# Fitting a minibinder to a pectinesterase inhibitor domain

How does a small protein grip a helical surface where greasy side chains lie among serines, asparagines and a few positive charges? It has to cover the hydrocarbon without stranding polar groups that would otherwise bond to water. That is the problem posed by this site on a pectinesterase inhibitor domain-containing protein from Jatropha curcas, approached here with a 71-residue minibinder.

Target sequence: MEICSKVEHNAQFCINLLSSHPETKTMDLYGLAQMVIDTANTKLQEIIAITTSLDQSTKDHVLKARYSSCSIYFAIAVNAMQVSKTCVITKKFSNIDLSLTSAKINVVNCRDNRMGGGTIPPNLAQMIQEFDCICQTGEAITRRLHLKN

Starting binder: MEFSDERIRAFFENMPPEDLRPLAMFFAVVFDDDDDEEEKKLFKNPPENSLKNYRRIFEIFLDVMEEREKR

This is the structural model for those sequences.
């Protein structure tokens, strides 16, 4: 499958992601898109859980403010993931790239937080990077779906 | 998740300008769809940790965008 050759920065992650799900060998692009979007949504919920725990436990006002901003970014991303899933299910492929990209950007903005200071823990940063890469894989799949329809 | 109108407004006010356009394009996808069933599906059973009252959030976004354009 040549989908991963279209992933600009993380082709190896794309290959590893698809290889780790053996069912992908029997999926069409539609099934792949659904699987990748579900995987991204699961990762996002894990990111939210950890960020909520960090917010509850940290005493550093700078980090707390950053986690508070992250909560809004993540909430927007959850809505964007729901739109992405709905568009795949209803086969509205022209809209998926915008919704999936929006989810990606909002989660990454928590890591890159242009409005705040402090340093988020490396494990949270890694999880956000993984979400970013999953979304990039999804963008490659949904872009191909859009071109075929 | 529920945030006060003031919190949401402050969030959009402090958003870097380069992030506003991608968000505006996303809202255009959500609300430019002429299928009312899509809107109903998206907001009838909002997922955990999502924004509640998504129409309200969009209206706040539009107000802030208009105000920022006047400056």
């Amino acid at each position: 499958m040549e989908i991963c050759s279209k992933v600009e920065h993380n082709a190896q992650f794309c290959i590893n992601l698809l290889s780790s799900h053996p069912e992908t060998k029997t999926m069409d692009l539609y099934g792949l898109a659904q699987m990748v979007i579900d995987t991204a949504n699961t990762k996002l919920q894990e990111i939210i859980a950890i960020t909520t725990s960090l917010d509850q436990s940290t005493k550093d006002h700078v980090l707390k403010a950053r986690y508070s901003s992250c909560s809004i970014y993540f909430a927007i991303a959850v809505n964007a993931m729901q739109v992405s899933k709905t568009c795949v299910i209803t086969k509205k492929f022209s809209n998926i790239d915008l919704s999936l990209t929006s989810a990606k950007i909002n989660v990454v903005n928590c890591r890159d937080n242009r409005m705040g200071g402090g340093t988020i823990p490396p494990n949270l940063a890694q999880m956000i990077q993984e979400f970013d890469c999953i979304c990039q894989t999804g963008e490659a799949i949904t872009r191909r779906l859009h071109l075929k329809n | 998740m529920e945030f006060s109108d003031e919190r949401i407004r402050a969030f959009f006010e402090n958003m870097p300008p380069e992030d506003l356009r991608p968000l505006a394009m996303f809202f255009a996808v959500v609300f430019d769809d002429d299928d009312d069933e899509e809107e109903k599906k998206l907001f009838k059973n909002p997922p955990e940790n999502s924004l509640k009252n998504y129409r309200r959030i969009f209206e706040i976004f539009l107000d802030v965008m208009e105000e920022r354009e006047k400056r």

Nothing here is measured in the laboratory: structures and binding effects alike are computed predictions. Each design makes one or more replacements in the incumbent, the best binder so far, and is compared with it.

## Helix 1 and the surface around target I72

How does F11V change affinity for the target?

Prediction: It probably raises it greatly, and V11 is carried forward. In helix 1, binder F11 lies against target I72, Y73, I76 and M115. Valine keeps all of these except I76, and the whole binder shifts, bringing its E39 into a salt bridge with target K92 while D19 loses one with target R114. The smaller side chain may let the helices settle into a better fit.

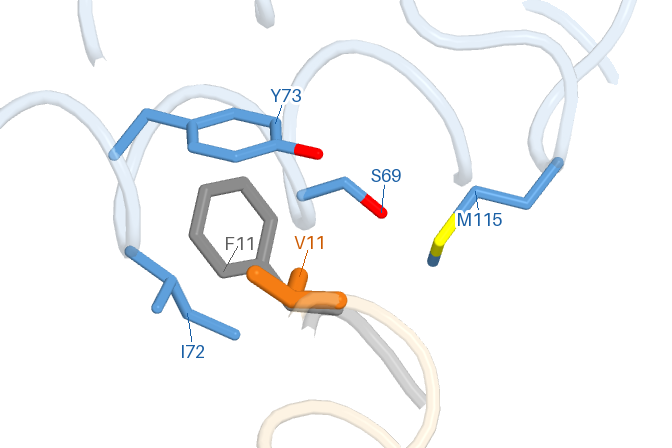
F11V beside target S69, I72, Y73 and M115, with the old binder laid onto the new pose; in close-ups the old side chain is gray, the new one orange and target residues blue. Dashes in these pictures mark polar contacts in a single prediction; the text goes by what most predictions agree on, which may be fewer bonds.

Would F3L+V11F be a gain or a loss for binding?

Prediction: A large loss, so the incumbent stays. Binder F3, in the opening loop, covers target S71, I72 and A75, but the variant has no reliable placement from which to read new contacts. Restoring F11 plausibly undoes the previous gain, though the share of F3L is unknown.

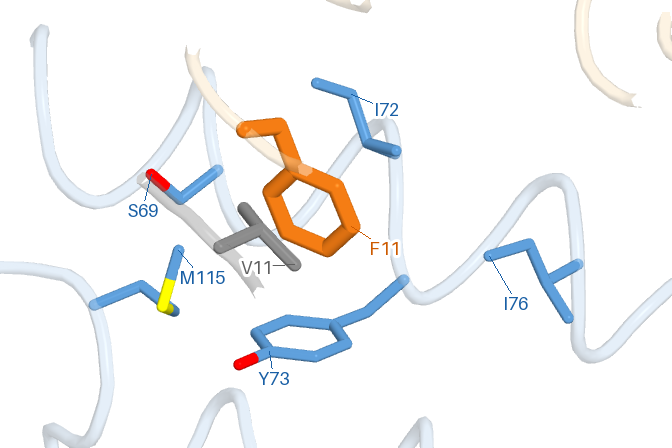
V11F near target S69, I72, Y73, I76 and M115.

What is the call on V11Y: keep, cut or indifferent?

Prediction: Cut; modelled binding worsens. Tyrosine retains target I72 and Y73, trades M115 for I76 and hydrogen-bonds to N106. Meanwhile binder D19 loses its hydrogen bond to target N109. Both aromatic residues fare worse than valine, suggesting that compactness matters more here than reach.

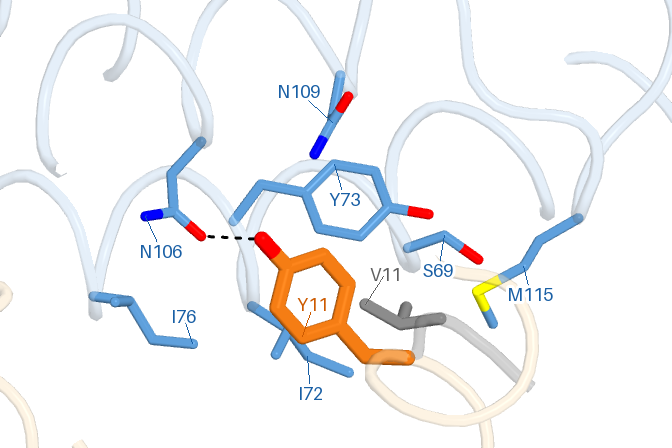
V11Y among target S69, I72, Y73, I76, N106, N109 and M115.

## The central face and its charged rims

Is F26K+F43Y likely to harm binding?

Prediction: Yes, severely; the pair is dropped. Binder F26, in helix 2, spans target A80, V83, S99 and S102, while F43, in helix 3, meets V83 and C87. The variant finds no dependable pose. Burying lysine's charge in place of a ring could be costly, but the added tyrosine hydroxyl may also contribute.

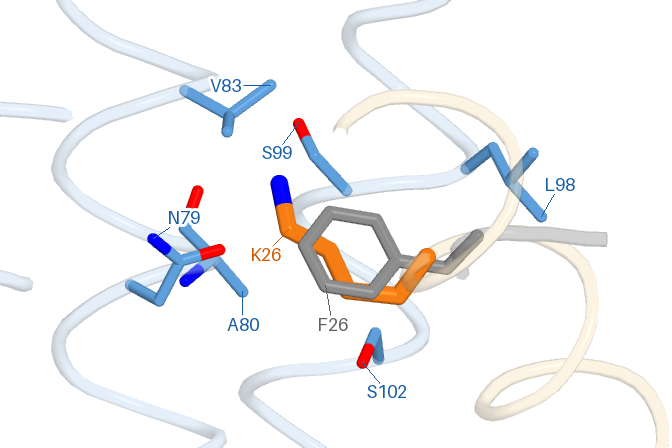
F26K near target N79, A80, V83, L98, S99 and S102, with the variant laid onto the earlier design's pose.

What does M25R+D36Y+Y54L do to affinity?

Prediction: It probably raises it, and all three enter the incumbent. Binder R25 leans on target L98 as methionine did. In helix 3, D36 only grazes target K92, whereas tyrosine contacts C87, K92 and N95 and hydrogen-bonds to S94 and N95. In helix 4, L54 gives up tyrosine's hydrogen bond to target N79 but stays beside it and adds I76. Broader coverage may explain the gain, though no single replacement can claim it.

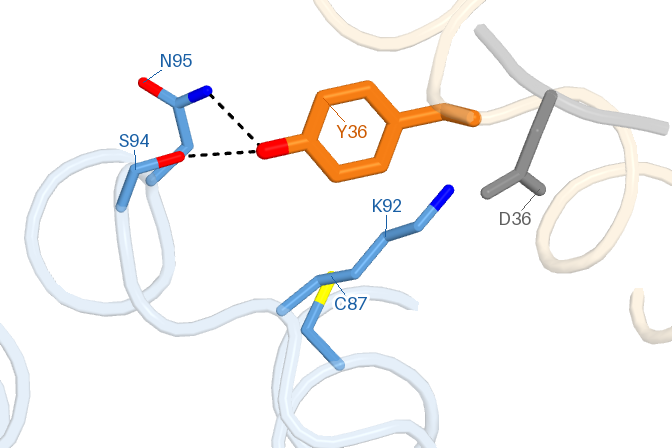
D36Y beside target C87, K92, S94 and N95, with the old binder laid onto the new pose.

Would binding gain or lose from D19E?

Prediction: It gains, and E19 is retained. Binder D19, in helix 2, touches target I105 and hydrogen-bonds to N109. Glutamate does both and also forms a salt bridge with target R114. Its extra methylene apparently supplies the reach that aspartate lacks in this pose.

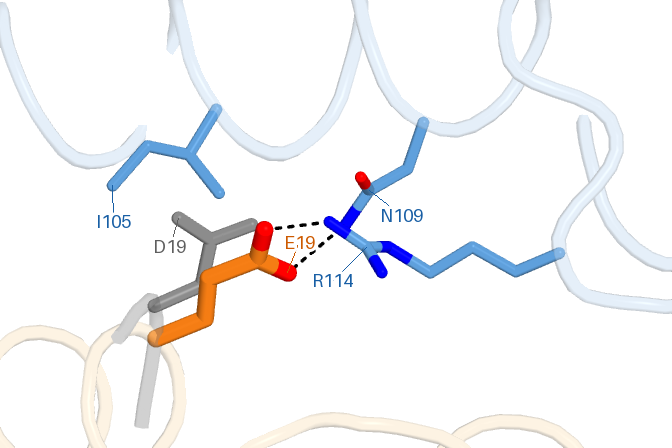
D19E with target I105, N109 and R114.

Should E19W be kept, cut or treated with indifference?

Prediction: Cut; computed binding worsens sharply. Tryptophan rests against target I105 and N109, but the hydrogen bond and the R114 salt bridge disappear. A large neutral ring seems a poor substitute for an acid at this polar rim.

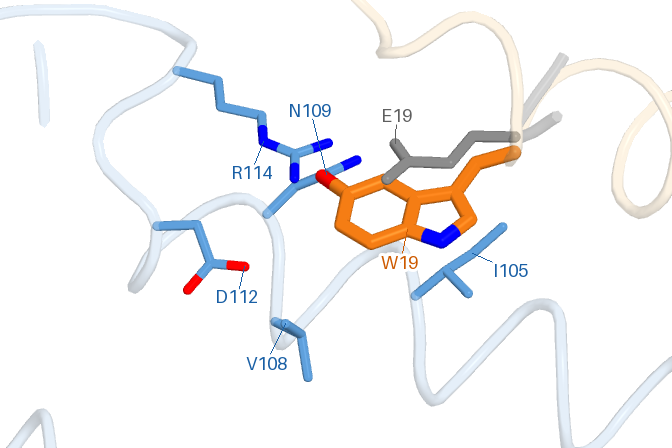
E19W near target I105, V108, N109, D112 and R114.

Is P22V+V29L likely to be harmful?

Prediction: No, likely beneficial, and both are adopted. Binder P22 merely brushes target L98 and S102, while valine engages I105. Farther along helix 2, leucine keeps V29's contact with target N95 and extends to L98. Better hydrophobic coverage is a reasonable explanation, and removing proline may steady the helix, but the two effects are not separated.

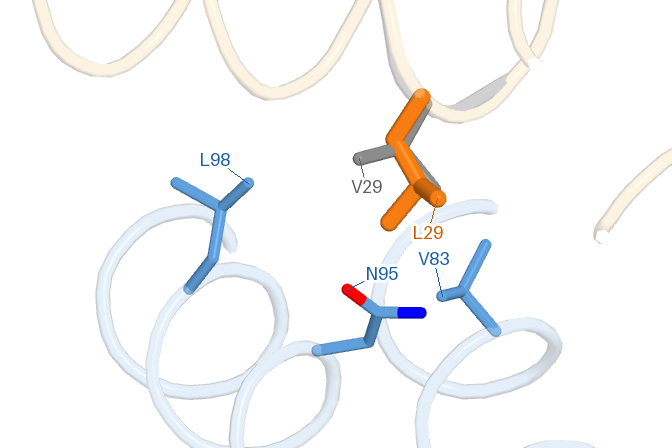
V29L beside target V83, N95 and L98.

## Side chains along helices 1 and 2

How does R7M+I8Q+E19P change affinity?

Prediction: It probably lowers it greatly, and the design is discarded. Binder R7 lies along target S68, S69 and I72, and I8 also meets I72. The variant yields no trustworthy complex. Proline removes the acid that pairs with target R114, and glutamine makes a greasy contact polar; either could matter, as could R7M.

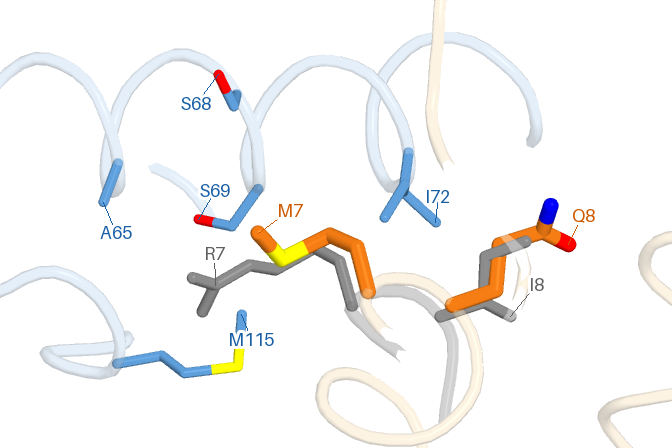
R7M and I8Q near target A65, S68, S69, I72 and M115.

Would N14A be a gain or a loss?

Prediction: Neither, so N14 stays. This helix 1 asparagine rests on target M115, whereas alanine only skims M115 and R114. The original contact appears to contribute little.

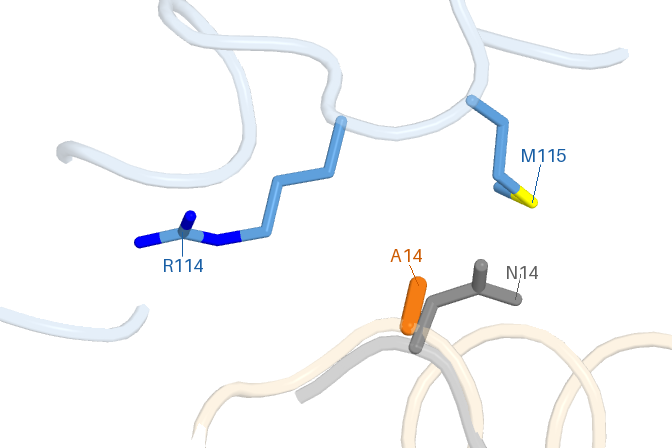
N14A beside target R114 and M115.

Keep, cut or indifferent: where does V22H fall?

Prediction: Indifferent; modelled binding is about flat, and valine remains. Histidine exchanges valine's contact with target I105 for L98, T101 and S102, including a hydrogen bond to S102. The new interactions may only repay the lost contact and the cost of taking a polar ring out of water.

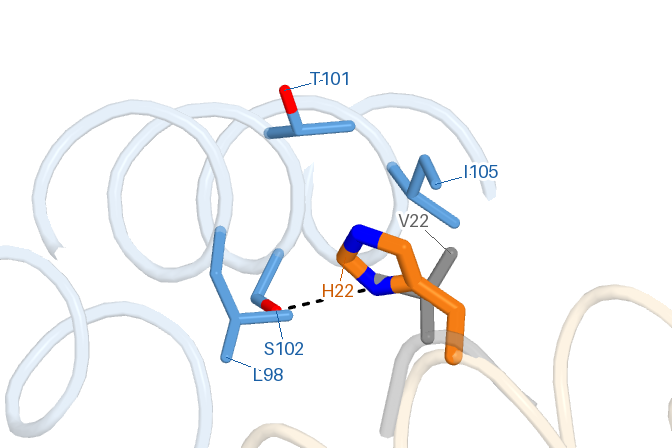
V22H among target L98, T101, S102 and I105.

Is R7H+F26S+L51Y likely to hurt binding?

Prediction: Yes, badly, and the incumbent holds. Binder H7 preserves arginine's contacts and adds a hydrogen bond to target S69. In helix 4, L51 hardly reaches target N79, and tyrosine makes no lasting contact. The conspicuous change is at binder position 26, where serine abandons most of phenylalanine's footprint across target I76, N79, A80, V83, S99 and S102. That gap is the leading suspect, though it is not tested alone.

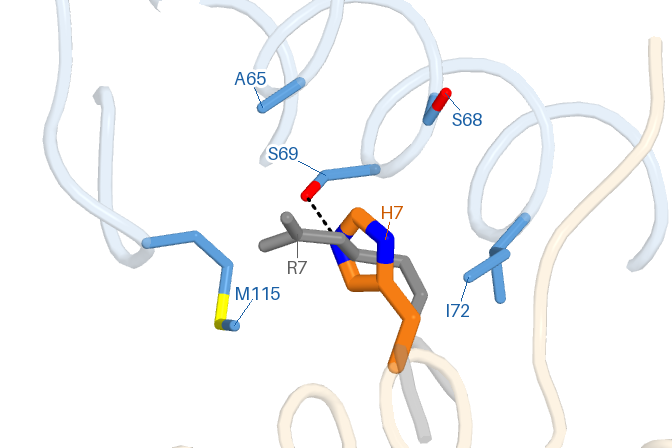
R7H near target A65, S68, S69, I72 and M115.

What happens to affinity with R7D+N14A?

Prediction: It probably stays about the same, and neither is adopted. Aspartate swaps arginine's contacts with target S68, S69 and I72 for a hydrogen bond to S68, while A14 again loosens the contact with target M115. Since N14A alone is neutral, binder position 7 appears to tolerate even a charge reversal.

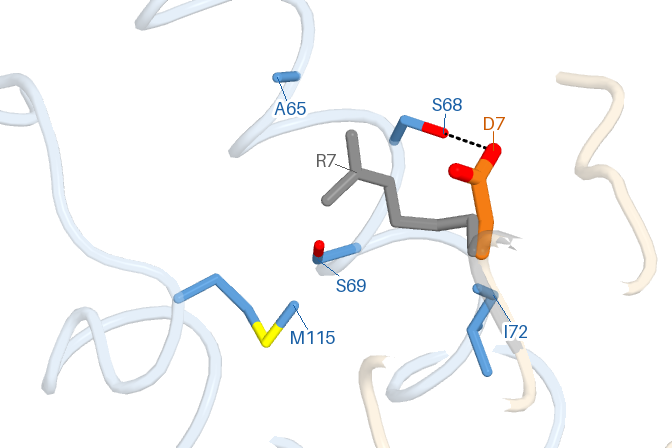
R7D near target A65, S68, S69, I72 and M115.

## Around target N79, S102 and D55

Does L54K amount to a gain or a loss for binding?

Prediction: A large loss, so L54 stays. Lysine hydrogen-bonds to target N79 and Q82 but surrenders leucine's contact with I76, and binder L23 and F26 lose touch with I76 too. The new bonds apparently cannot pay for bringing a charge into this hydrophobic cluster.

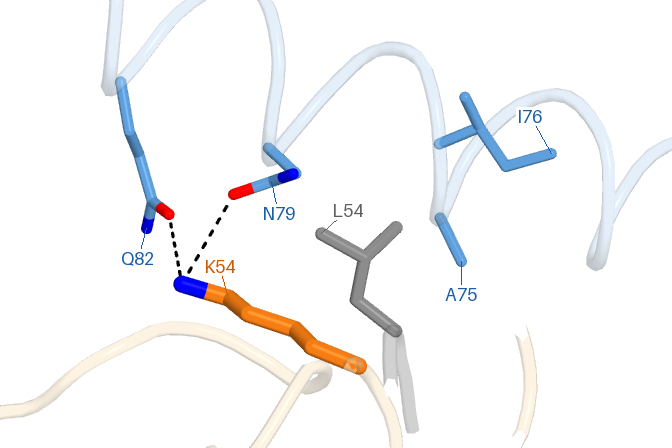
L54K beside target A75, I76, N79 and Q82.

What is the call on L23N+N45S?

Prediction: Keep; computed binding improves, and this becomes the incumbent. In helix 2, binder L23 touches target I76, while asparagine instead hydrogen-bonds to S102 and N106. In the loop after helix 3, N45 has no stable partner, but serine bonds to target Q82. Both supply neutral partners for polar groups, a plausible benefit whose division between them is unknown.

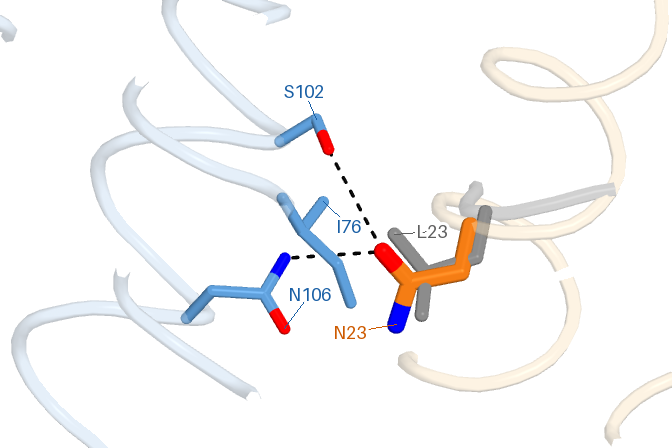
L23N with target I76, S102 and N106.

Is V22H+L51K likely to be harmful to binding?

Prediction: Yes, very harmful, and it is set aside. Histidine keeps valine's contacts with target T101, S102 and I105, adds L98 and bonds to the target backbone. Lysine, like L51, scarcely meets target N79. These contacts do not explain the loss. The earlier neutrality of V22H casts suspicion on L51K, but histidine now has a different neighbor, binder N23.

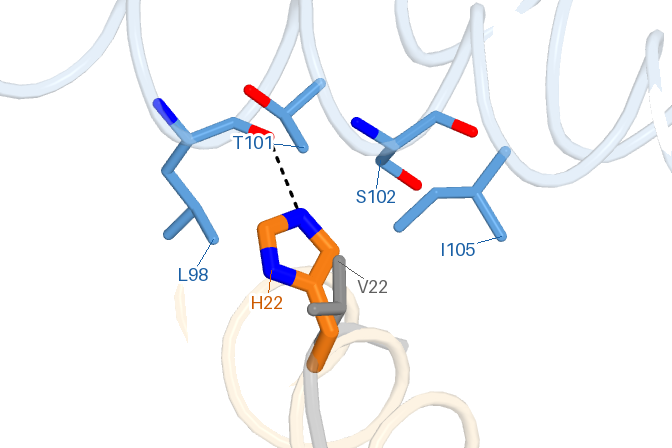
V22H beside target L98, T101, S102 and I105.

How does M1I+A10W+Y36F change affinity?

Prediction: It probably lowers it, leaving the incumbent in place. At the binder's N-terminus, isoleucine keeps methionine's contacts with target T51, T52, D55 and S71 but exchanges F74 for Y67. W10 firms up alanine's faint contact with target M115, and F36 touches target V83 and C87 just as Y36 now does. Elsewhere, binder F3 leaves target A75 and E39 loses its hydrogen bond to target T90. No single cause stands out.

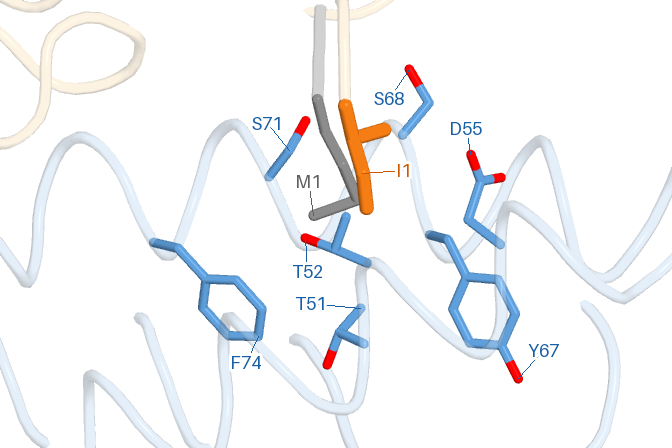
M1I among target T51, T52, D55, Y67, S68, S71 and F74.

## What this target wants

The best design overall combines F11V, D19E, P22V, L23N, M25R, V29L, D36Y, N45S and Y54L. It has a confidently modelled interface and is predicted to bind far better than the start.

Final binder: MEFSDERIRAVFENMPPEELRVNARFFALVFDDDDYEEEKKLFKSPPENSLKNLRRIFEIFLDVMEEREKR

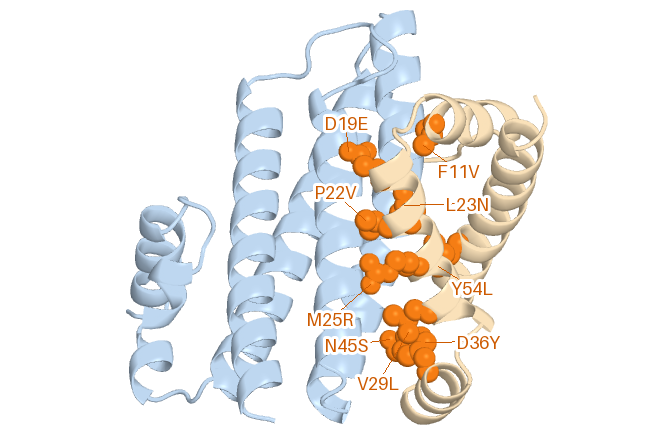
The whole final complex, with the target pale blue, the binder pale orange and side chains that differ from the start as orange spheres.

The predictions favor a hydrophobic center: compact V11 against target I72 and Y73, aromatic F26 across the surface from target I76 to S102, and L54 beside target I76 and N79. Binder F3, V22, L29, Y36 and F43 extend that coverage, although their individual worth is less certain.

At the rims, they favor an acid long enough to reach target R114, supplied by binder E19, and the best design also pairs E39 with target K92. Small neutral partners, binder N23 for target S102 and N106 and binder S45 for target Q82, are favored together. Binder positions 7 and 14 appear more forgiving.

The predictions argue against aromatic bulk at binder position 11, tryptophan at 19 and lysine at 54. With less certainty, they discourage giving up F26 or L51. Additional hydrogen bonds do not reliably improve predicted binding, especially when they come at the expense of the hydrophobic fit.